One arginine stands apart at this site on the Acetobacter mobilization protein: it sits in a loop, while the rest of the site, rich in positive charge, lies along helices.

Target sequence: MRRDVAERLLDAEAEVERAELRVRLAQAKAEQARCRVEKLRARTQRNEARRKIVLGSVILLAPPEAYEEVLSELLPLMRESDRALVTSSSEGDNHRRDTQRKAILGGAFITAARDRGDFRELLNTLIRCLERPHDIALFKGWTL

Starting 79-residue minibinder: SLKEALEDYQEFFNVDPSEWEDDPELVADFLMFLDSEGSPEDREEAQPYIDVLNSPDPEEKFLEAAKDFFEDFSEVFKQ

Computed backbone of the complex, before any changes:
């Protein structure tokens, strides 16, 4: 049986429509994948910031003599504004400023540990002393 | 306050306020932040949820605690 031109046109139009649907599905899938990548990258950056805060908090718990010795080695690695914040006395209970001090201390400590074996050994020791499960998990599989 | 702590977190970690509703892992990250960096008052308010995050039986309870915190304190997250 011979098909007329009108039937062949409808079949061709349907074929085009199906192809366009497949393209839209693939585009939606690619967008979902891109969004997941963006979320994972943002989480990676936040985890890096958290590691600095955690390390800074442990440094601040050191006995005063050990703290001052470590601080004297870290201060040259900091920007001037960061040094001012870290060395300023805050009798006020400003938690945001305290968090910033911890992040600055931790960042400088990691920088020192990349270049110096003594700081790298201290870093590994501090990580082994972590107590909170979510702090311990934060350093699982992490390396300099 | 929790609202002030949330604003500090958002600024420190570059979090857009629209991200909270659909990201229980992000809410869990905020609870971890409160545990270590929060004021005593904020920690006390969030302590039941923080305790779940610090338990040895993690993953499903972990995200459920974050979802519960988001629901129970939804006004804090509305901005």
């Amino acid at each position: 049986m011979r098909r007329d031109v009108a039937e062949r046109l409808l079949d061709a139009e349907a074929e085009v429509e199906r192809a366009e649907l497949r393209v839209r599905l693939a585009q939606a899938k690619a967008e979902q994948a891109r969004c997941r990548v963006e979320k994972l990258r943002a989480r990676t950056q936040r985890n890096e910031a958290r590691r600095k805060i955690v390390l800074g908090s442990v440094i601040l718990l050191a006995p005063p003599e050990a703290y001052e010795e470590v601080l004297s080695e870290l201060l040259p690695l900091m920007r001037e504004s960061d040094r001012a914040l870290v060395t300023s006395s805050s009798e006020g209970d400003n938690h945001r400023r305290d968090t910033q001090r911890k992040a600055i201390l931790g960042g400088a400590f990691i920088t020192a540990a990349r270049d110096r074996g003594d700081f790298r050994e201290l870093l590994n020791t501090l990580i082994r002393c972590l107590e909170r499960p979510h702090d311990i998990a934060l350093f699982k599989g992490w390396t300099l | 306050s929790l609202k002030e702590a949330l604003e500090d977190y958002q600024e420190f970690f570059n979090v857009d306020p629209s991200e909270w509703e659909d990201d229980p892992e992000l809410v869990a990250d905020f609870l971890m932040f409160l545990d270590s960096e929060g004021s005593p008052e904020d920690r006390e308010e969030a302590q039941p949820y923080i305790d779940v995050l610090n338990s040895p039986d993690p993953e499903e309870k972990f995200l459920e605690a974050a979802k519960d915190f988001f629901e129970d304190f939804s006004e804090v997250f509305k901005q």

All structures and binding effects here are computed, not measured. Each candidate alters the current lead, the best binder so far. Residues belong to the binder unless identified as the target's.

## Position 26

Does Leu26→Phe favour or disfavour binding?

Prediction: It disfavours binding. Either side chain, on helix 2, rests against target Arg46. With the ring present, Asp29 shifts a salt bridge from target Arg43 to Arg46, and Phe12 leaves target Ile53, suggesting that the bulk disturbs the fit.

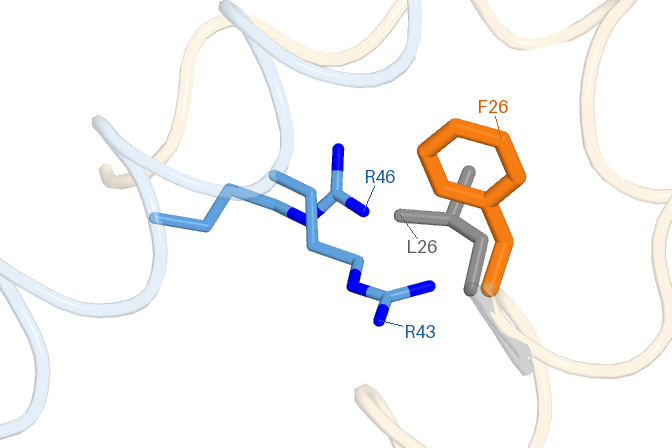
Leu26→Phe near target Arg43 and Arg46, with the old side chain gray, the new one orange and target residues blue. In every panel, a dashed line is a polar contact in that particular model; only those that persist from model to model count as bonds in the text.

## Position 13

Would Phe13→Tyr make binding worse or better?

Prediction: Worse. Both rings, on helix 1, lie against target Arg46, Ala49 and Arg50, but Phe12 again loses target Ile53. The added hydroxyl may be awkward in this packing.

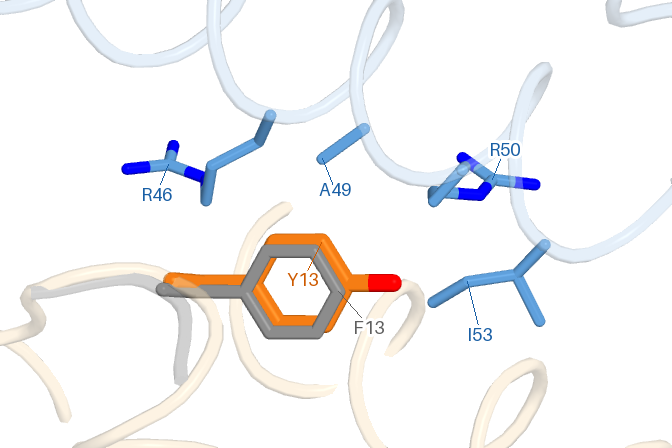
Phe13→Tyr with target Arg46, Ala49, Arg50 and Ile53.

## Tyrosine at 35

Is binding gained or reduced with Asp35→Tyr?

Prediction: Greatly reduced. On helix 2, Asp35 forms a salt bridge with the target's loop arginine, Arg132, and a hydrogen bond to target His134. Tyrosine merely leans on the arginine, apparently a poor substitute for pairing charges.

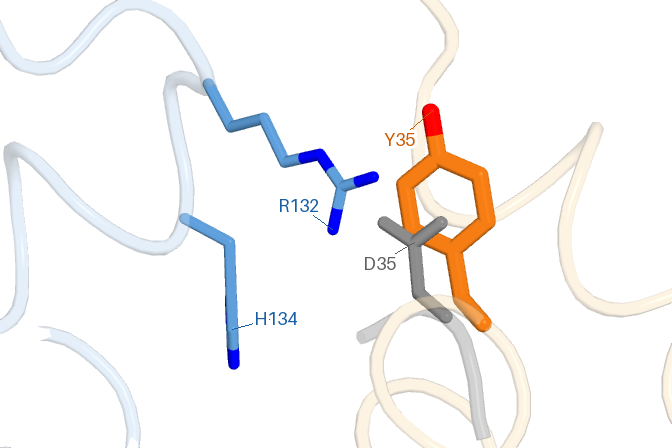
Asp35→Tyr with target Arg132 and His134.

## Proline at 35

Does Asp35→Pro improve binding?

Prediction: No, it binds far worse. Proline only grazes target Arg132, giving up the salt bridge and the hydrogen bond to target His134. It may also strain the helix, but the missing carboxylate would explain both replacements here.

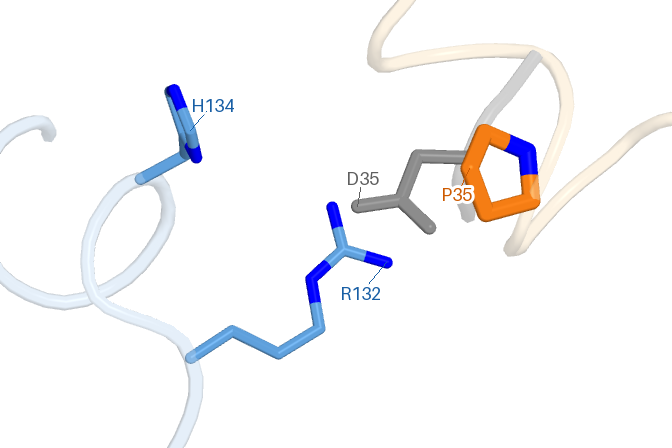
Asp35→Pro with target Arg132 and His134.

## Positions 12 and 35

Phe12→Trp with Asp35→Tyr: gain, loss or wash?

Prediction: A large loss. On helix 1, tryptophan trades target Ile53 for Arg96 while keeping target Thr99 and Gln100. Tyr35 again forfeits aspartate's polar bonds. That substitution was very costly alone, so tryptophan's effect is unclear.

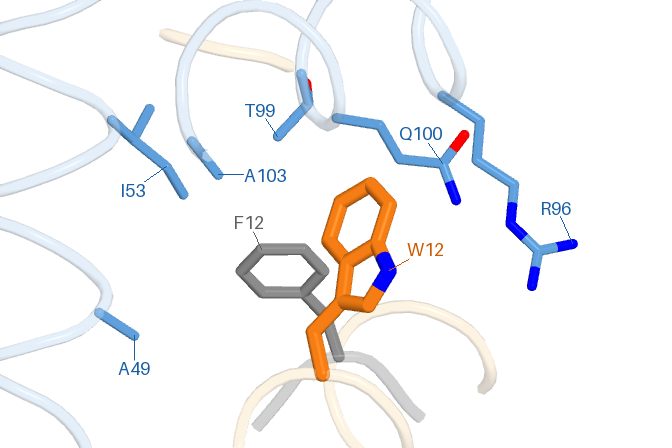
Phe12→Trp with target Ile53, Arg96, Thr99 and Gln100.

## Position 8

Is binding favoured or disfavoured by Asp8→Phe?

Prediction: Favoured. Asp8, on helix 1, pairs with target Arg96, whereas phenylalanine packs against both that arginine and target Thr99. Glu11 also loses its salt bridge to the arginine. Covering this surface may be worth more than exposed charge pairs. This candidate becomes the current lead.

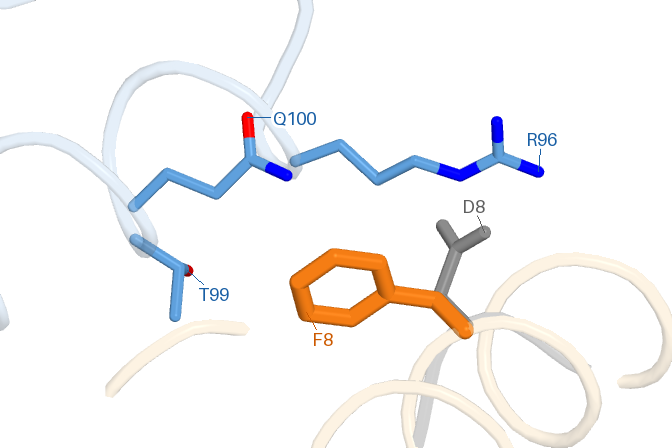
Asp8→Phe with target Arg96, Thr99 and Gln100.

## Position 40

Would binding be better or worse with Pro40→Gln?

Prediction: Neither, to any clear degree. Proline, on helix 3, only brushes target His95, and glutamine finds no lasting partner, so little seems at stake. The current lead keeps proline.

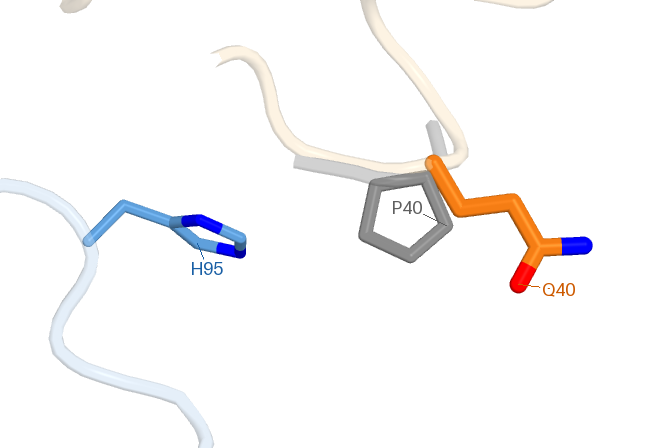
Pro40→Gln with target His95.

## Position 36

Is binding gained or reduced with Ser36→Asn?

Prediction: Gained. Serine, on helix 2, scarcely reaches target Lys102 and Arg132. The longer asparagine hydrogen-bonds to target Asp135, and neighbouring Asp35 settles against target His134, which together plausibly explain the gain. Asn36 joins Phe8 in the current lead.

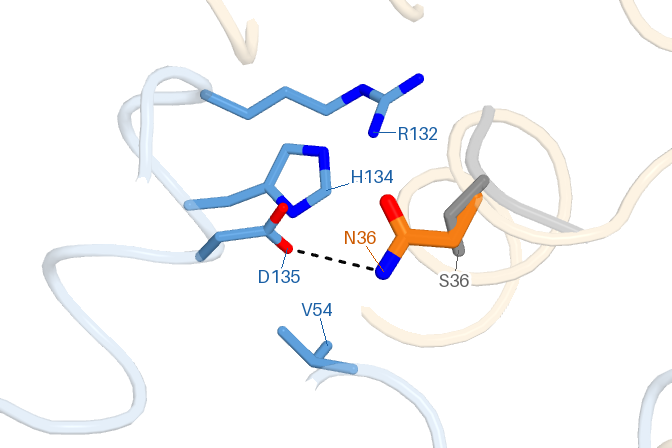
Ser36→Asn with target Val54, Arg132, His134 and Asp135.

## Positions 15 and 55

Do Val15→Pro and Ser55→Leu improve binding?

Prediction: No, it stays about the same. Both sit in loops: position 15 loses a faint contact with target Arg46, while position 55 gains one with target Pro133. Contacts shift elsewhere without evident net benefit, and neither substitution is kept.

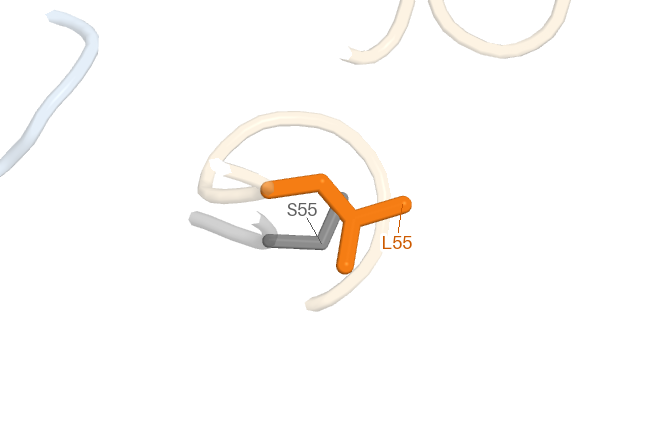
Ser55→Leu, with no target residue close enough to draw.

## Position 75

Glu75→Asp: gain, loss or wash?

Prediction: A wash. This shortens a side chain on helix 4 while preserving its charge, and neither version engages the target. The current lead stands.

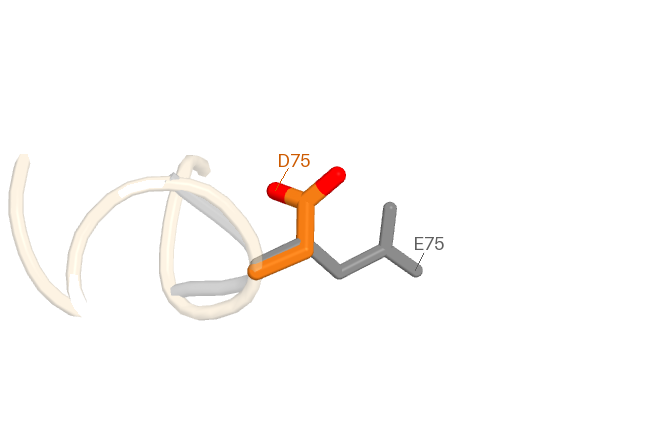
Glu75→Asp, with no target residue close enough to draw.

## Position 39

Does Ser39→Thr favour or disfavour binding?

Prediction: It does neither. Both small hydroxyl-bearing residues rest on target His95 from a loop. Glu37 adds a backbone hydrogen bond with that histidine, to no apparent advantage, so serine stays.

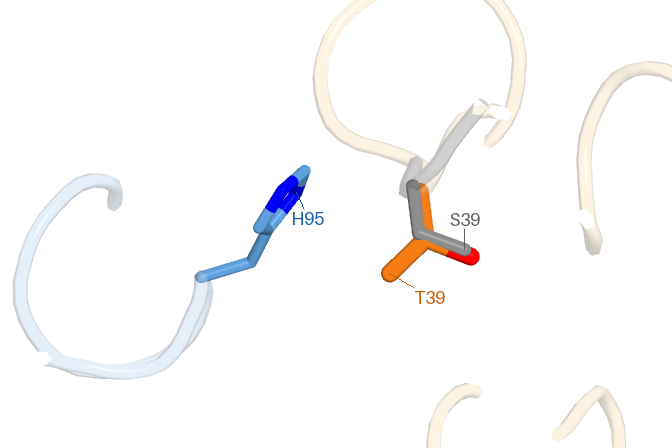
Ser39→Thr with target His95.

## Positions 9 and 62

Would Tyr9→Phe with Phe62→Thr make binding worse or better?

Prediction: Better. Their direct contacts do not explain it: position 9, on helix 1, skims target Arg46 either way, and position 62, on helix 4, never holds a target contact. The effect may be indirect, since Asp29 gains a salt bridge to target Arg46, Met32 meets target Arg50, and Phe33 meets target Thr99. Both substitutions enter the current lead, their separate contributions unknown.

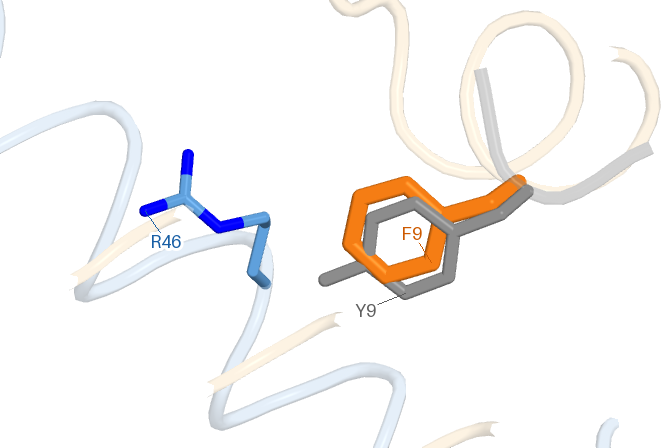
Tyr9→Phe with target Arg46.

## Position 37

Is binding gained or reduced with Glu37→Pro?

Prediction: Greatly reduced. Glu37, on helix 2, lies against target Ile53, Thr99 and Lys102, hydrogen-bonding to the threonine and forming a salt bridge with the lysine. Proline's side chain can make neither bond and may distort the helix. The variant cannot be placed reliably on the target, so its contacts are unknown.

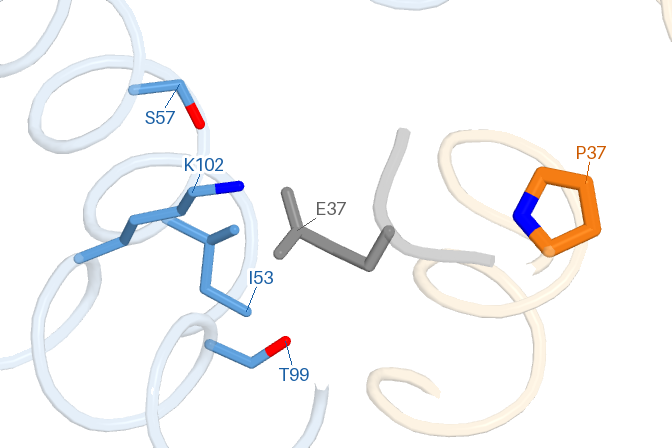
Glu37→Pro, laid onto the earlier design's pose, with target Ile53, Ser57, Thr99 and Lys102.

## Positions 23 and 55

Do Asp23→Leu and Ser55→Trp improve binding?

Prediction: No, the candidate binds worse. In the binder's loops, Leu23 presses on target Lys39, which aspartate hardly reaches, while Trp55 loses serine's glancing contact with target Pro133. Glu25 also loses its salt bridge to target Arg43. Removing an acid near positive charges may hurt, but neither substitution is tested alone.

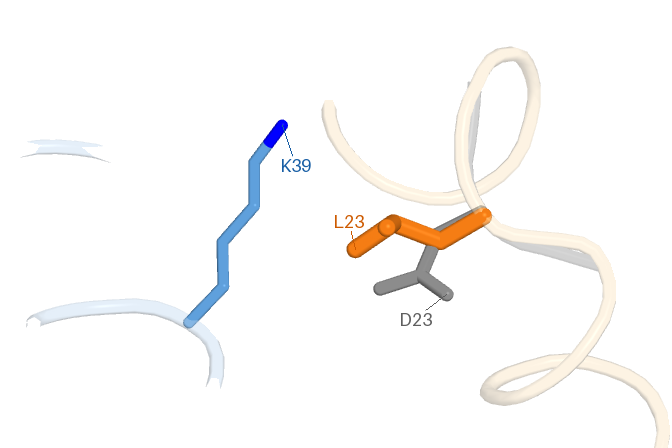
Asp23→Leu with target Lys39.

## Positions 39 and 54

Ser39→Gly with Asn54→Gly: gain, loss or wash?

Prediction: A loss. Loop residue Ser39 rests on target His95, and Asn54, on helix 3, on target Pro133. Glycines leave only traces of these contacts. Lost packing or added flexibility at either position could be responsible.

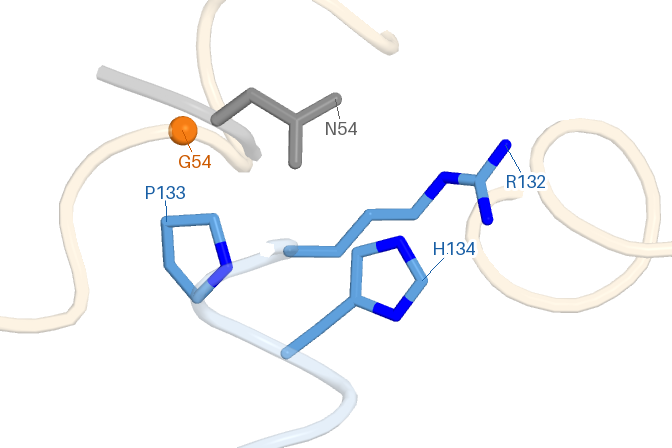
Asn54→Gly with target Arg132, Pro133 and His134.

## Positions 37 and 63

Do Glu37→Leu and Leu63→Glu favour or disfavour binding?

Prediction: They strongly disfavour it. Leu37 keeps the packing against target Ile53, Thr99 and Lys102 and adds a backbone hydrogen bond with target His95, but loses glutamate's salt bridge and hydrogen bond. As with proline, the missing carboxylate is a likely cause. Position 63, on helix 4, engages the target in neither form, though a charge there could unsettle the fold.

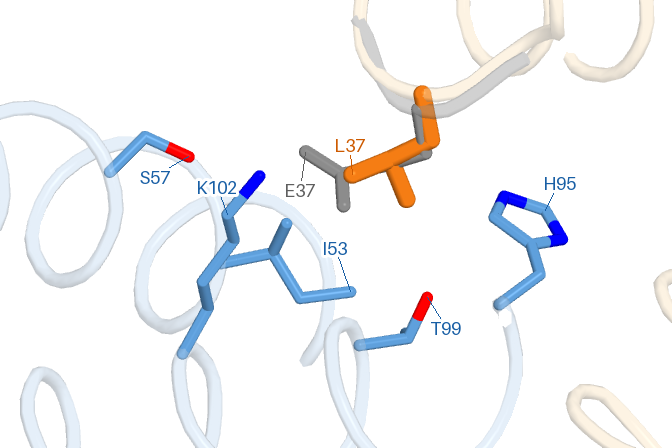
Glu37→Leu with target Ile53, Ser57, His95, Thr99 and Lys102.

## The resulting design

The best design carries Asp8→Phe, Tyr9→Phe, Ser36→Asn and Phe62→Thr, and is predicted to bind far better than the start.

Final sequence: SLKEALEFFQEFFNVDPSEWEDDPELVADFLMFLDNEGSPEDREEAQPYIDVLNSPDPEEKTLEAAKDFFEDFSEVFKQ

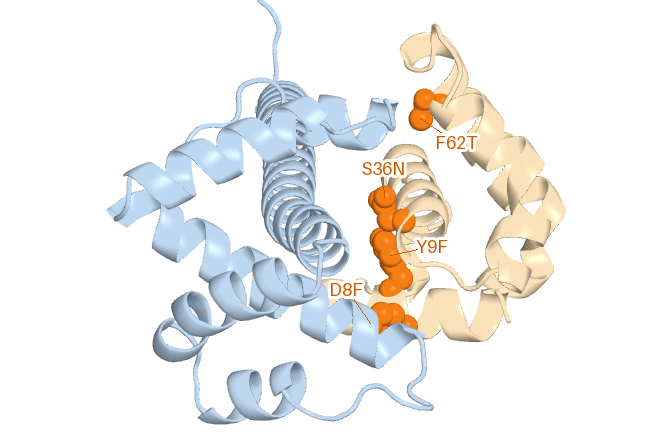
The final complex, with the target pale blue, the binder pale orange and side chains that differ from the start as orange spheres.

## What does this target want?

The predictions favour precisely placed acids on helix 2, above all Asp35 facing target Arg132 and His134, and Glu37 facing target Thr99 and Lys102. Between them, the amide of Asn36 suits target Asp135. Glu25 and Asp29, never substituted, pair with the target's cluster of Arg43, Arg46 and Arg50.

On helix 1, they favour plain aromatic rings: Phe8 on target Arg96 and Thr99, and Phe13 on target Arg46, Ala49 and Arg50, alongside Phe12 on target Ile53. A target arginine can therefore offer a packing surface as well as a charge. Phe9 and Thr62 are supported only as a pair.

The predictions argue most strongly against removing the carboxylates at 35 and 37. They also discourage a ring at 26, a hydroxyl on Phe13, paired glycines at 39 and 54, and Leu23 combined with Trp55.